Target, an XRE family transcriptional regulator from Campylobacterota: MKSLSLVKDEDINNFYKLVSQNVKRIRNEKNKPQLDLVLEMGLKSTAFYSRCENFKDNHHFNMEHIFKIAIILNVDIKDFFQGIEIKDNSKELS

Starting design, a 64-residue minibinder: SEEEADEALDLYDVVTTPEGNQLFARRFLELVQAGDEEGLDRLIARLIRRIIRQMARRAAEAAQ

Predicted complex (target, then binder):
Amino acid sequence: MKSLSLVKDEDINNFYKLVSQNVKRIRNEKNKPQLDLVLEMGLKSTAFYSRCENFKDNHHFNMEHIFKIAIILNVDIKDFFQGIEIKDNSKELS
Amino acid sequence: SEEEADEALDLYDVVTTPEGNQLFARRFLELVQAGDEEGLDRLIARLIRRIIRQMARRAAEAAQ
Repeated sequence: MKSLSLVKDEDINNFYKLVSQNVKRIRNEKNKPQLDLVLEMGLKSTAFYSRCENFKDNHHFNMEHIFKIAIILNVDIKDFFQGIEIKDNSKELS
Repeated sequence: SEEEADEALDLYDVVTTPEGNQLFARRFLELVQAGDEEGLDRLIARLIRRIIRQMARRAAEAAQ
């Protein structure tokens, strides 16, 4: 039964945290100011963007945001999912 | 079926809802854990199509 996967809520939060870290890294590599992204994405709040990019209080981008950011930065959306893995707790329990 | 559930979630704006965000992340992580590279490519392609479809729907609604 597929519903018995080992994916925990903690892993899902970590997934979005890592996405935010990748967005920040790639935006900086492209020398793109946050304000420029906010304006090009049509967002109304730079505070909202900053909160998502820094995963503040578990705020994260939704997938539409991530898609738009990929287009604006001219990168493959897969780049924002790089390095995402599930923590292997079985090794820590031994 | 998973295909039917995925298509139904387009109607609930799966890419912008908490439930949809959790579903995508869960399936992504399951495929990573299984080492299923083809599955990851298909999941991302499906995600992109859903996003484009939702954006087109909103644009059409705003034009009315």

The binder's second and third helices cover a largely hydrophobic site formed by target Ile12, Phe15, Met63, Phe67, Ile77 and Phe81, with target Tyr16, Glu64 and Lys78 offering polar contacts. Every structure and binding outcome described here is computed, not measured. Each round makes substitutions in the best design so far, which changes only when a variant beats it.

Q: Binder Thr16 grazes target Asn62 and Glu64, Gln22 rests on target Ile12, and Ile48 meets target Ile77. What do Thr16His, Gln22Met and Ile48Trp do?

A: By the model, the variant is less likely to bind. His16 has no stable contact, Met22 keeps target Ile12, and Trp48 switches to target Phe67. Tryptophan may be too bulky here, but its effect is not isolated.

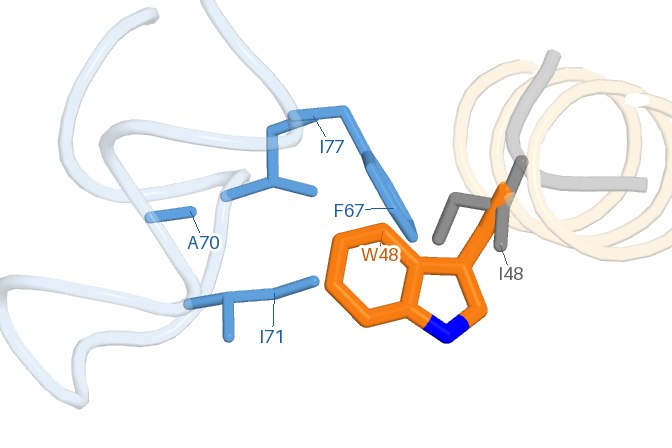
Ile48Trp near target Phe67 and Ile77, with the old side chain gray, the new one orange and target residues blue. These views use one predicted model apiece and draw its polar contacts as dashes; a bond that most other predictions lack is treated as absent in the text.

Q: Binder Asn21, in helix 2, touches target Tyr16 and His60 and makes a backbone hydrogen bond to that tyrosine. How does Asn21Ile fare?

A: Predicted binding becomes far less likely. Ile21 lies against target Tyr16, Asn62 and Met63, but the hydrogen bond disappears and neighbouring packing loosens. A branched hydrophobic group may shift this end of the helix.

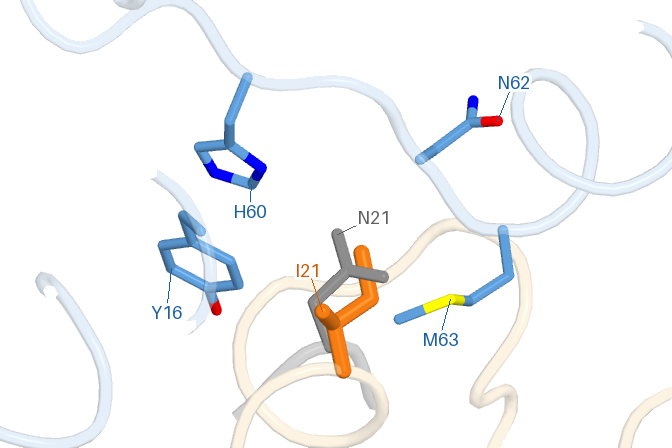
Asn21Ile with target Tyr16, His60, Asn62 and Met63.

Q: In the binder's loop, Val15 pairs its backbone with target Met63 and, like Thr16, touches target Glu64. In helix 2, Leu29 nestles among target Val7, Asp11, Phe15 and Ile86. What follows from Val15Tyr, Thr16Asp and Leu29Ala?

A: The model finds this design far less likely to bind and cannot place it reliably. Shrinking Leu29 plausibly leaves a cavity, though the loop substitutions could also matter.

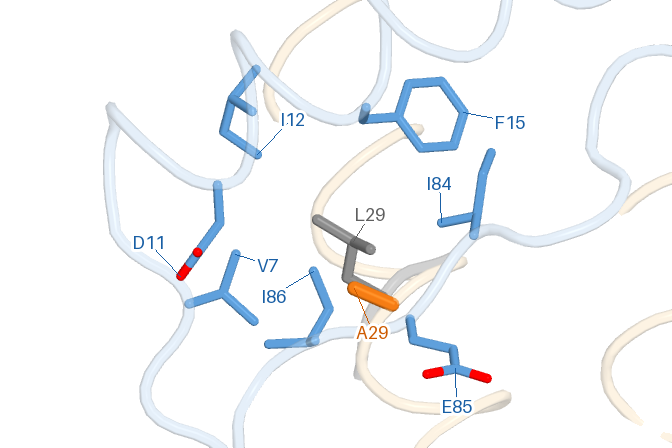
Leu29Ala with target Val7, Phe15 and Ile86.

Q: Binder Glu2 has no regular partner, Phe28 contacts target Phe15, Phe81 and Ile84, and Glu30 hydrogen-bonds to target Ser5. What about Glu2Asp, Phe28Asn and Glu30Met?

A: Binding is less likely in the model. Asn28 retains only target Phe15, and Met30 merely brushes target Val7. Removing a ring from the aromatic cluster is a probable contributor.

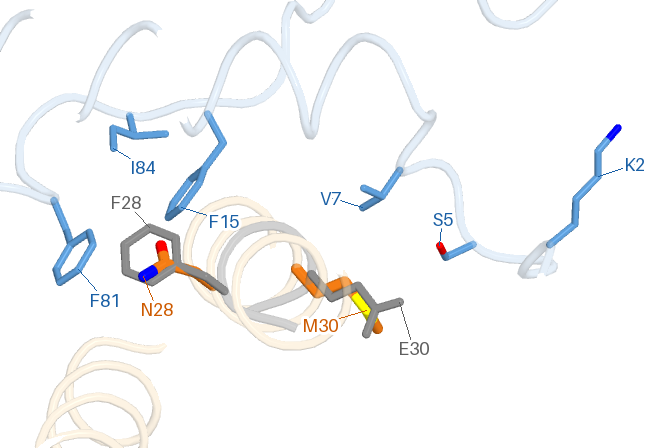
Phe28Asn and Glu30Met with target Ser5, Val7, Phe15 and Phe81.

Q: Binder Met55, in helix 3, lies against target Glu64 and Phe67. What does Met55Phe do?

A: The modelled chance of binding stays about the same. Phe55 keeps both partners and reaches target Lys68, while binder Gln22 leaves target Ile12. Either hydrophobic side chain seems acceptable, and methionine stays.

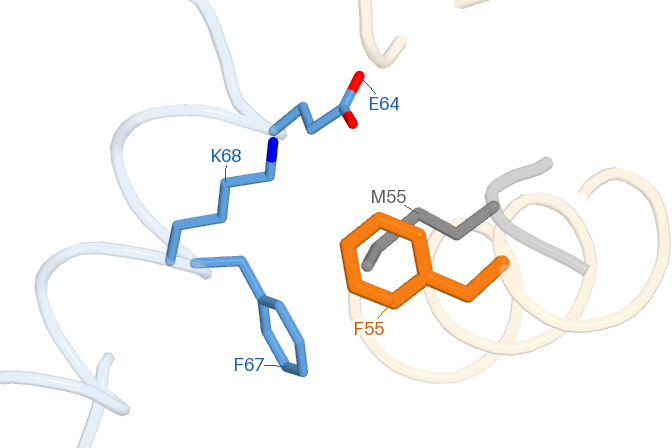
Met55Phe with target Glu64, Phe67 and Lys68.

Q: Binder Gln22, in helix 2, leans on target Ile12. What happens with Gln22Asp?

A: The design is more likely to bind, by the model, and Asp22 is carried forward. It hydrogen-bonds to target Tyr16 through backbone and side chain. Binder Asn21 also gains a bond to the backbone of target Met63, and Leu29 reaches target Ile12. The short carboxylate appears well placed to accept a bond from the tyrosine hydroxyl.

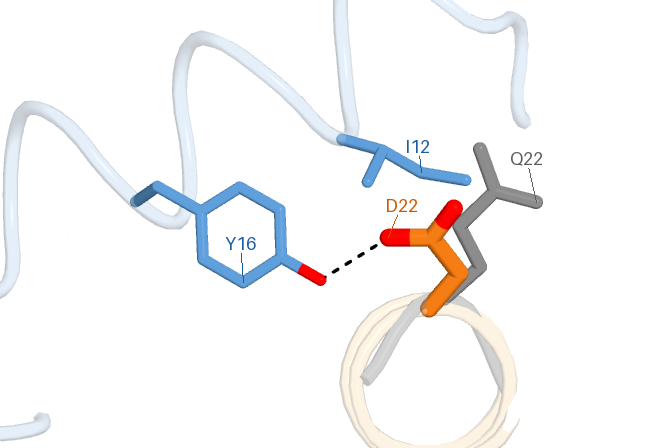
Gln22Asp with target Ile12 and Tyr16.

Q: Binder Glu30 now only skims target Ser5 and Val7. How does Glu30Val compare?

A: It is about as likely to bind in the model and is not kept. Val30 lightly touches target Leu4, Ser5 and Val7, suggesting a peripheral position.

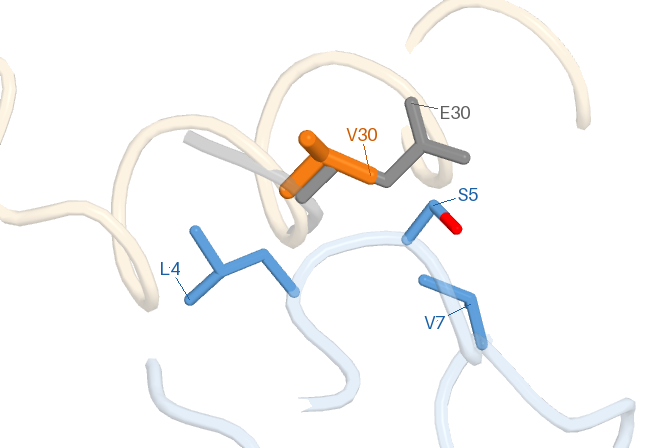
Glu30Val with target Leu4, Ser5 and Val7.

Q: Binder Phe28 sits in the aromatic cluster, Ile51 covers target Met63 and Phe67, and Arg58 forms a salt bridge with target Glu64. What comes of Phe28Gln, Ile51Ser and Arg58Pro?

A: The predicted likelihood of binding falls sharply. Gln28 loses target Ile84, Ser51 loses target Met63, and both the salt bridge and binder Val15's backbone bond vanish. Polar groups probably suit this oily surface poorly, and proline may disrupt helix 3.

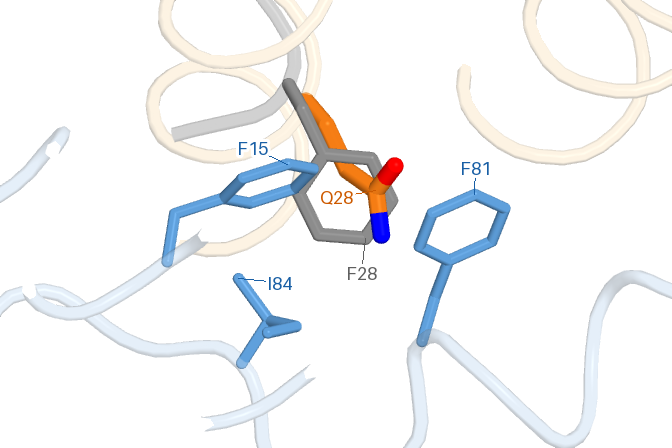
Phe28Gln with target Phe15, Phe81 and Ile84.

Q: Binder Asp22 bonds to target Tyr16, while helix 3 sets Ile44 against target Lys78 and Leu47 against target Met63. What do Asp22Ala, Ile44Val and Leu47Pro bring?

A: The model rates binding far less likely. Ala22 gives up the tyrosine bonds, and Val44 and Pro47 move onto target Phe67. The lost bonds and a helix distorted by proline could both contribute.

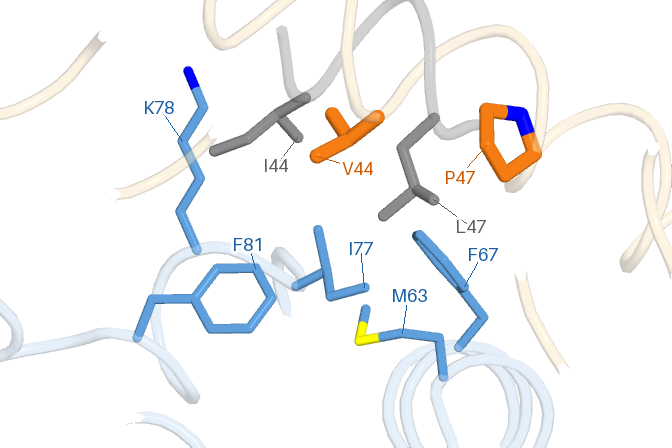
Ile44Val and Leu47Pro with target Met63, Phe67 and Lys78.

Q: Binder Glu30 still brushes target Ser5 and Val7. What if Glu30Gln removes its charge?

A: Predicted binding is about equally likely, so glutamate remains. Gln30 settles against target Leu4, and the charge appears dispensable.

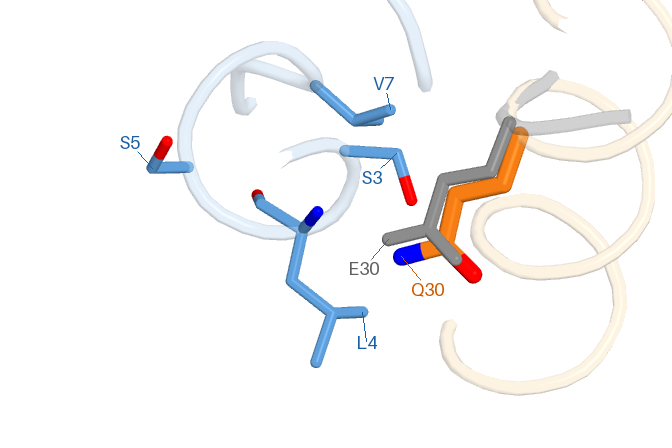
Glu30Gln with target Leu4, Ser5 and Val7.

Q: Binder Asn21 bonds to target Tyr16 and Met63, Leu29 fills the pocket beside target Phe15, and Ile44 meets target Lys78. How do Asn21Trp, Leu29Arg and Ile44Leu fare?

A: This variant is far less likely to bind, by the model. No dependable arrangement emerges, so crowding by tryptophan and burial of arginine's charge are only possible explanations.

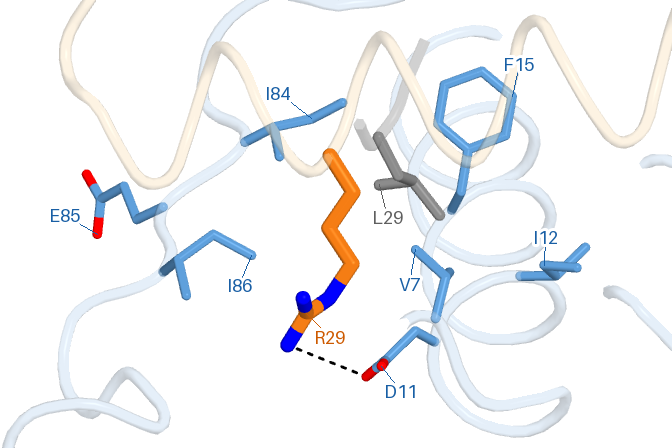
Leu29Arg with target Val7, Asp11, Ile12, Phe15 and Ile86.

Q: Binder Leu9 in helix 1 and Gln54 in helix 3 make no lasting target contact, and Glu30 grazes target Ser5 and Val7. What about Leu9Phe, Glu30Asp and Gln54Ser?

A: Together they make predicted binding more likely, and all are kept. Asp30 hydrogen-bonds to target Ser5, while Phe9 and Ser54 remain without partners. Elsewhere, packing is both gained and lost. The new bond may help, but so might effects within the binder that these contacts do not reveal.

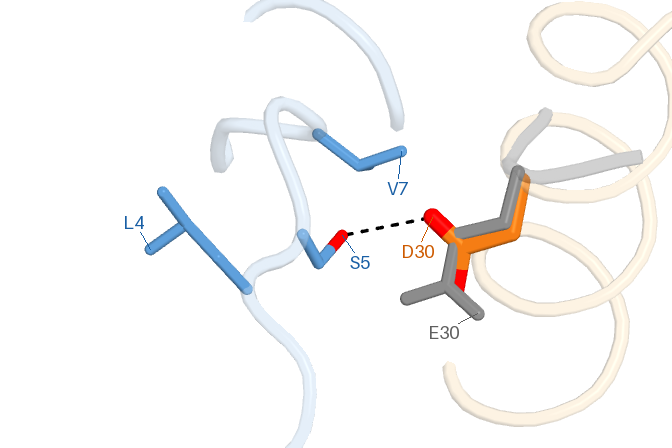
Glu30Asp with target Leu4, Ser5 and Val7.

Q: Binder Val15 touches target Glu64, Asp30 bonds to target Ser5, and Ile51 contacts target Met63, Glu64 and Phe67. What results from Val15Gln, Asp30Leu and Ile51Val?

A: The model judges the design less likely to bind. Gln15 makes a backbone bond to target Asn62, Leu30 trades its hydrogen bond for contact with target Val7, and Val51 loses target Met63. No single cause can be separated out.

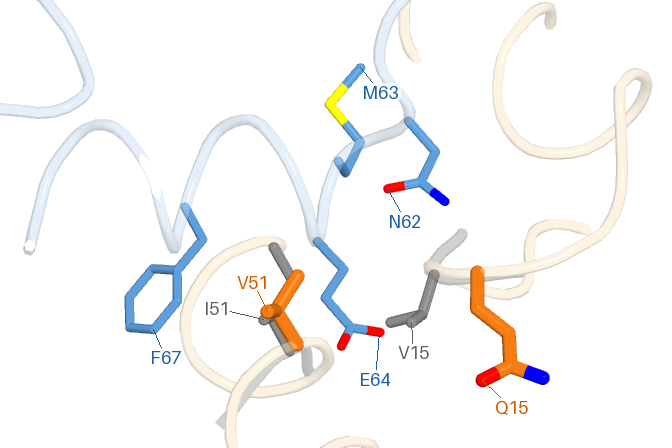
Ile51Val and Val15Gln with target Asn62, Met63, Glu64 and Phe67.

Q: With binder Val15 resting on target Glu64, what does Val15Ala do alone?

A: The computed likelihood of binding hardly moves, and valine stays. Ala15 forms backbone-to-backbone hydrogen bonds with target Met63 and Glu64, while binder Gln33 loses target Ile86. Added bonds need not improve a prediction.

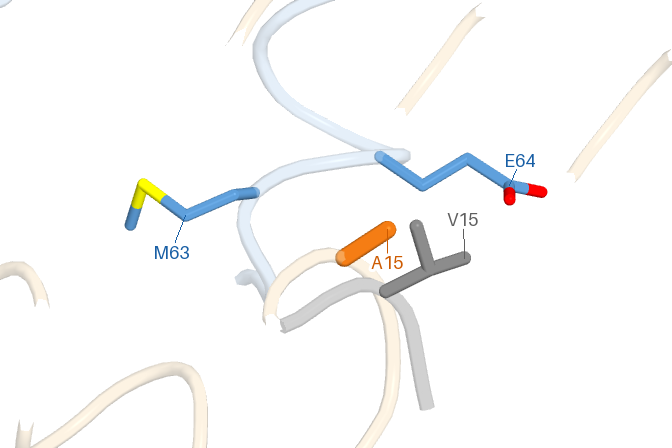
Val15Ala with target Met63 and Glu64.

Q: Binder Leu29 occupies its pocket, Asp41 forms a salt bridge with target Lys78, and Leu47 touches target Met63. What happens with Leu29Asn, Asp41Trp and Leu47Ala?

A: Binding becomes far less likely, by the model. Asn29 bonds to the backbone of target Asp11 but abandons its hydrophobic partners. Trp41 touches the lysine without pairing charges, Ala47 scarcely reaches the methionine, and binder Arg26 loses target Val7. These losses probably add up.

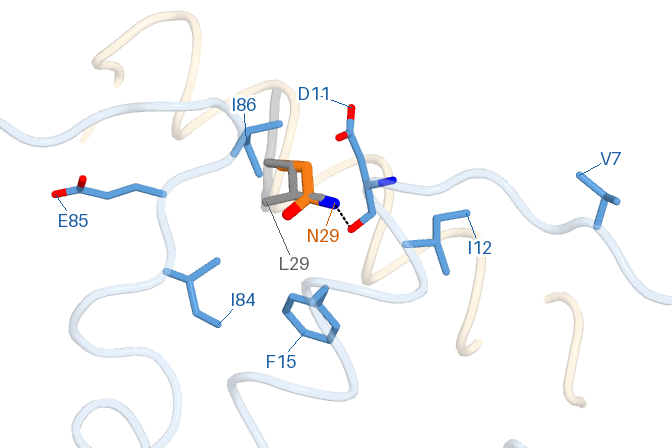
Leu29Asn with target Val7, Asp11, Phe15 and Ile86.

Q: Binder Leu29 lies beside target Phe15, Ile44 beside target Lys78, and Ile48 beside target Ile77. How do Leu29Phe, Ile44Arg and Ile48Tyr compare?

A: The result is far less likely to bind in the model, which finds no trustworthy placement. The larger side chains may overfill the interface, and Arg44 may repel the lysine.

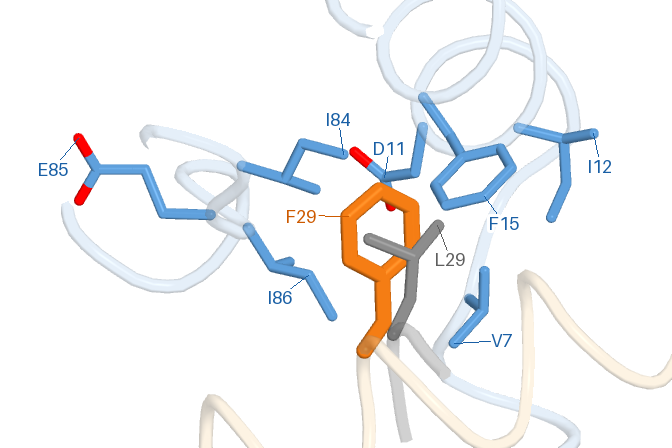
Leu29Phe with target Val7, Phe15 and Ile86.

Q: Binder Val15 contacts target Glu64, Thr16 has no consistent partner, and Asn21 touches target Asn62 and bonds to target Tyr16 and Met63. What do Val15Ala, Thr16Val and Asn21Ser do?

A: By the model, the design is more likely to bind, and it becomes the best design so far. Ala15 pairs with the backbone of target Met63 and Glu64, and Val16 rests on that glutamate. Ser21 bonds to target Tyr16 through both side chain and backbone, and touches target Met63. Since Val15Ala alone changes little, the gain probably involves Val16, Ser21 or the combination.

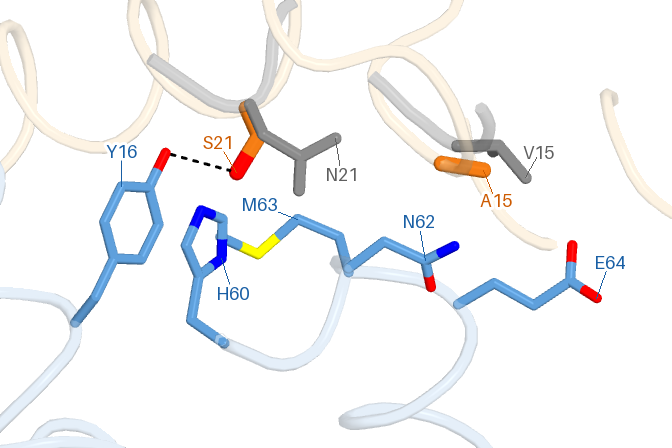
Asn21Ser and Val15Ala with target Tyr16, Met63 and Glu64.

Q: Binder Thr17 and Ala56 lack stable target contacts, while Ile51 covers target Met63 and Phe67. What follows from Thr17Ser, Ile51Val and Ala56Arg?

A: Modelled binding is about as likely as before, and none is kept. Ser17 and Arg56 find no partners, while Val51 holds the same ones and adds target Glu64. Valine seems tolerable here, hinting that the earlier decline involving Ile51Val owes more to Val15Gln or Asp30Leu.

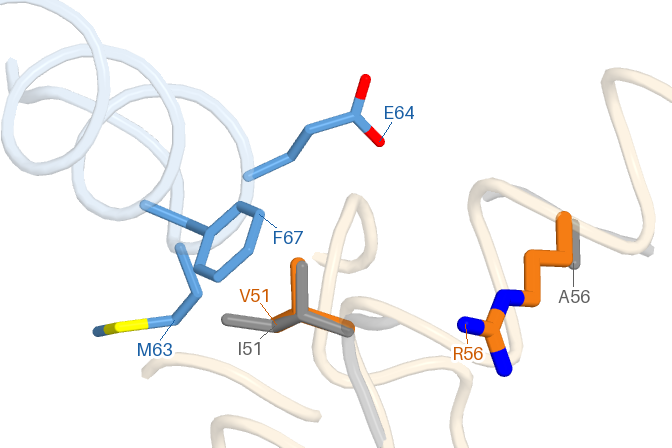
Ile51Val and Ala56Arg with target Met63, Glu64 and Phe67.

The best design overall is: SEEEADEAFDLYDVAVTPEGSDLFARRFLDLVQAGDEEGLDRLIARLIRRIIRSMARRAAEAAQ

It carries Leu9Phe, Val15Ala, Thr16Val, Asn21Ser, Gln22Asp, Glu30Asp and Gln54Ser. By the model, it is far more likely to bind than the starting design, and its interface is confidently predicted.

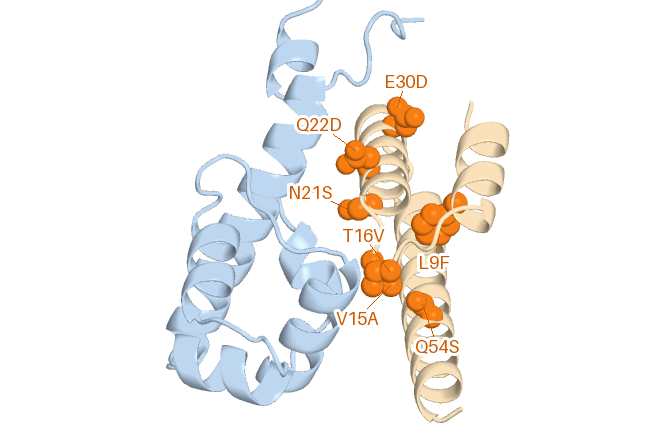
The final complex, with the target pale blue, the binder pale orange and side chains that differ from the start as orange spheres.

For this target, the predictions favor a closely fitted hydrophobic face. Binder Phe24 and Phe28 meet target Phe15 and Phe81, Leu29 fills the pocket by target Val7 and Ile86, and Ile44, Leu47, Ile48, Ile51, Ile52 and Met55 line helix 3. Binder Asp41 and Arg58 flank that row, pairing with target Lys78 and Glu64. Support for these positions comes mostly from contacts and combined substitutions.

Around that face, the predictions favor short polar side chains near target Tyr16: aspartate at binder position 22, the only gain traced to a single substitution, and serine at 21. Alanine or valine at binder position 15 suits the approach to the target backbone, while position 30 accepts several residues. The predictions disfavor isoleucine at binder position 21, along with combinations that replace Leu29, make Phe28 polar, enlarge Ile48 or put proline in helix 3.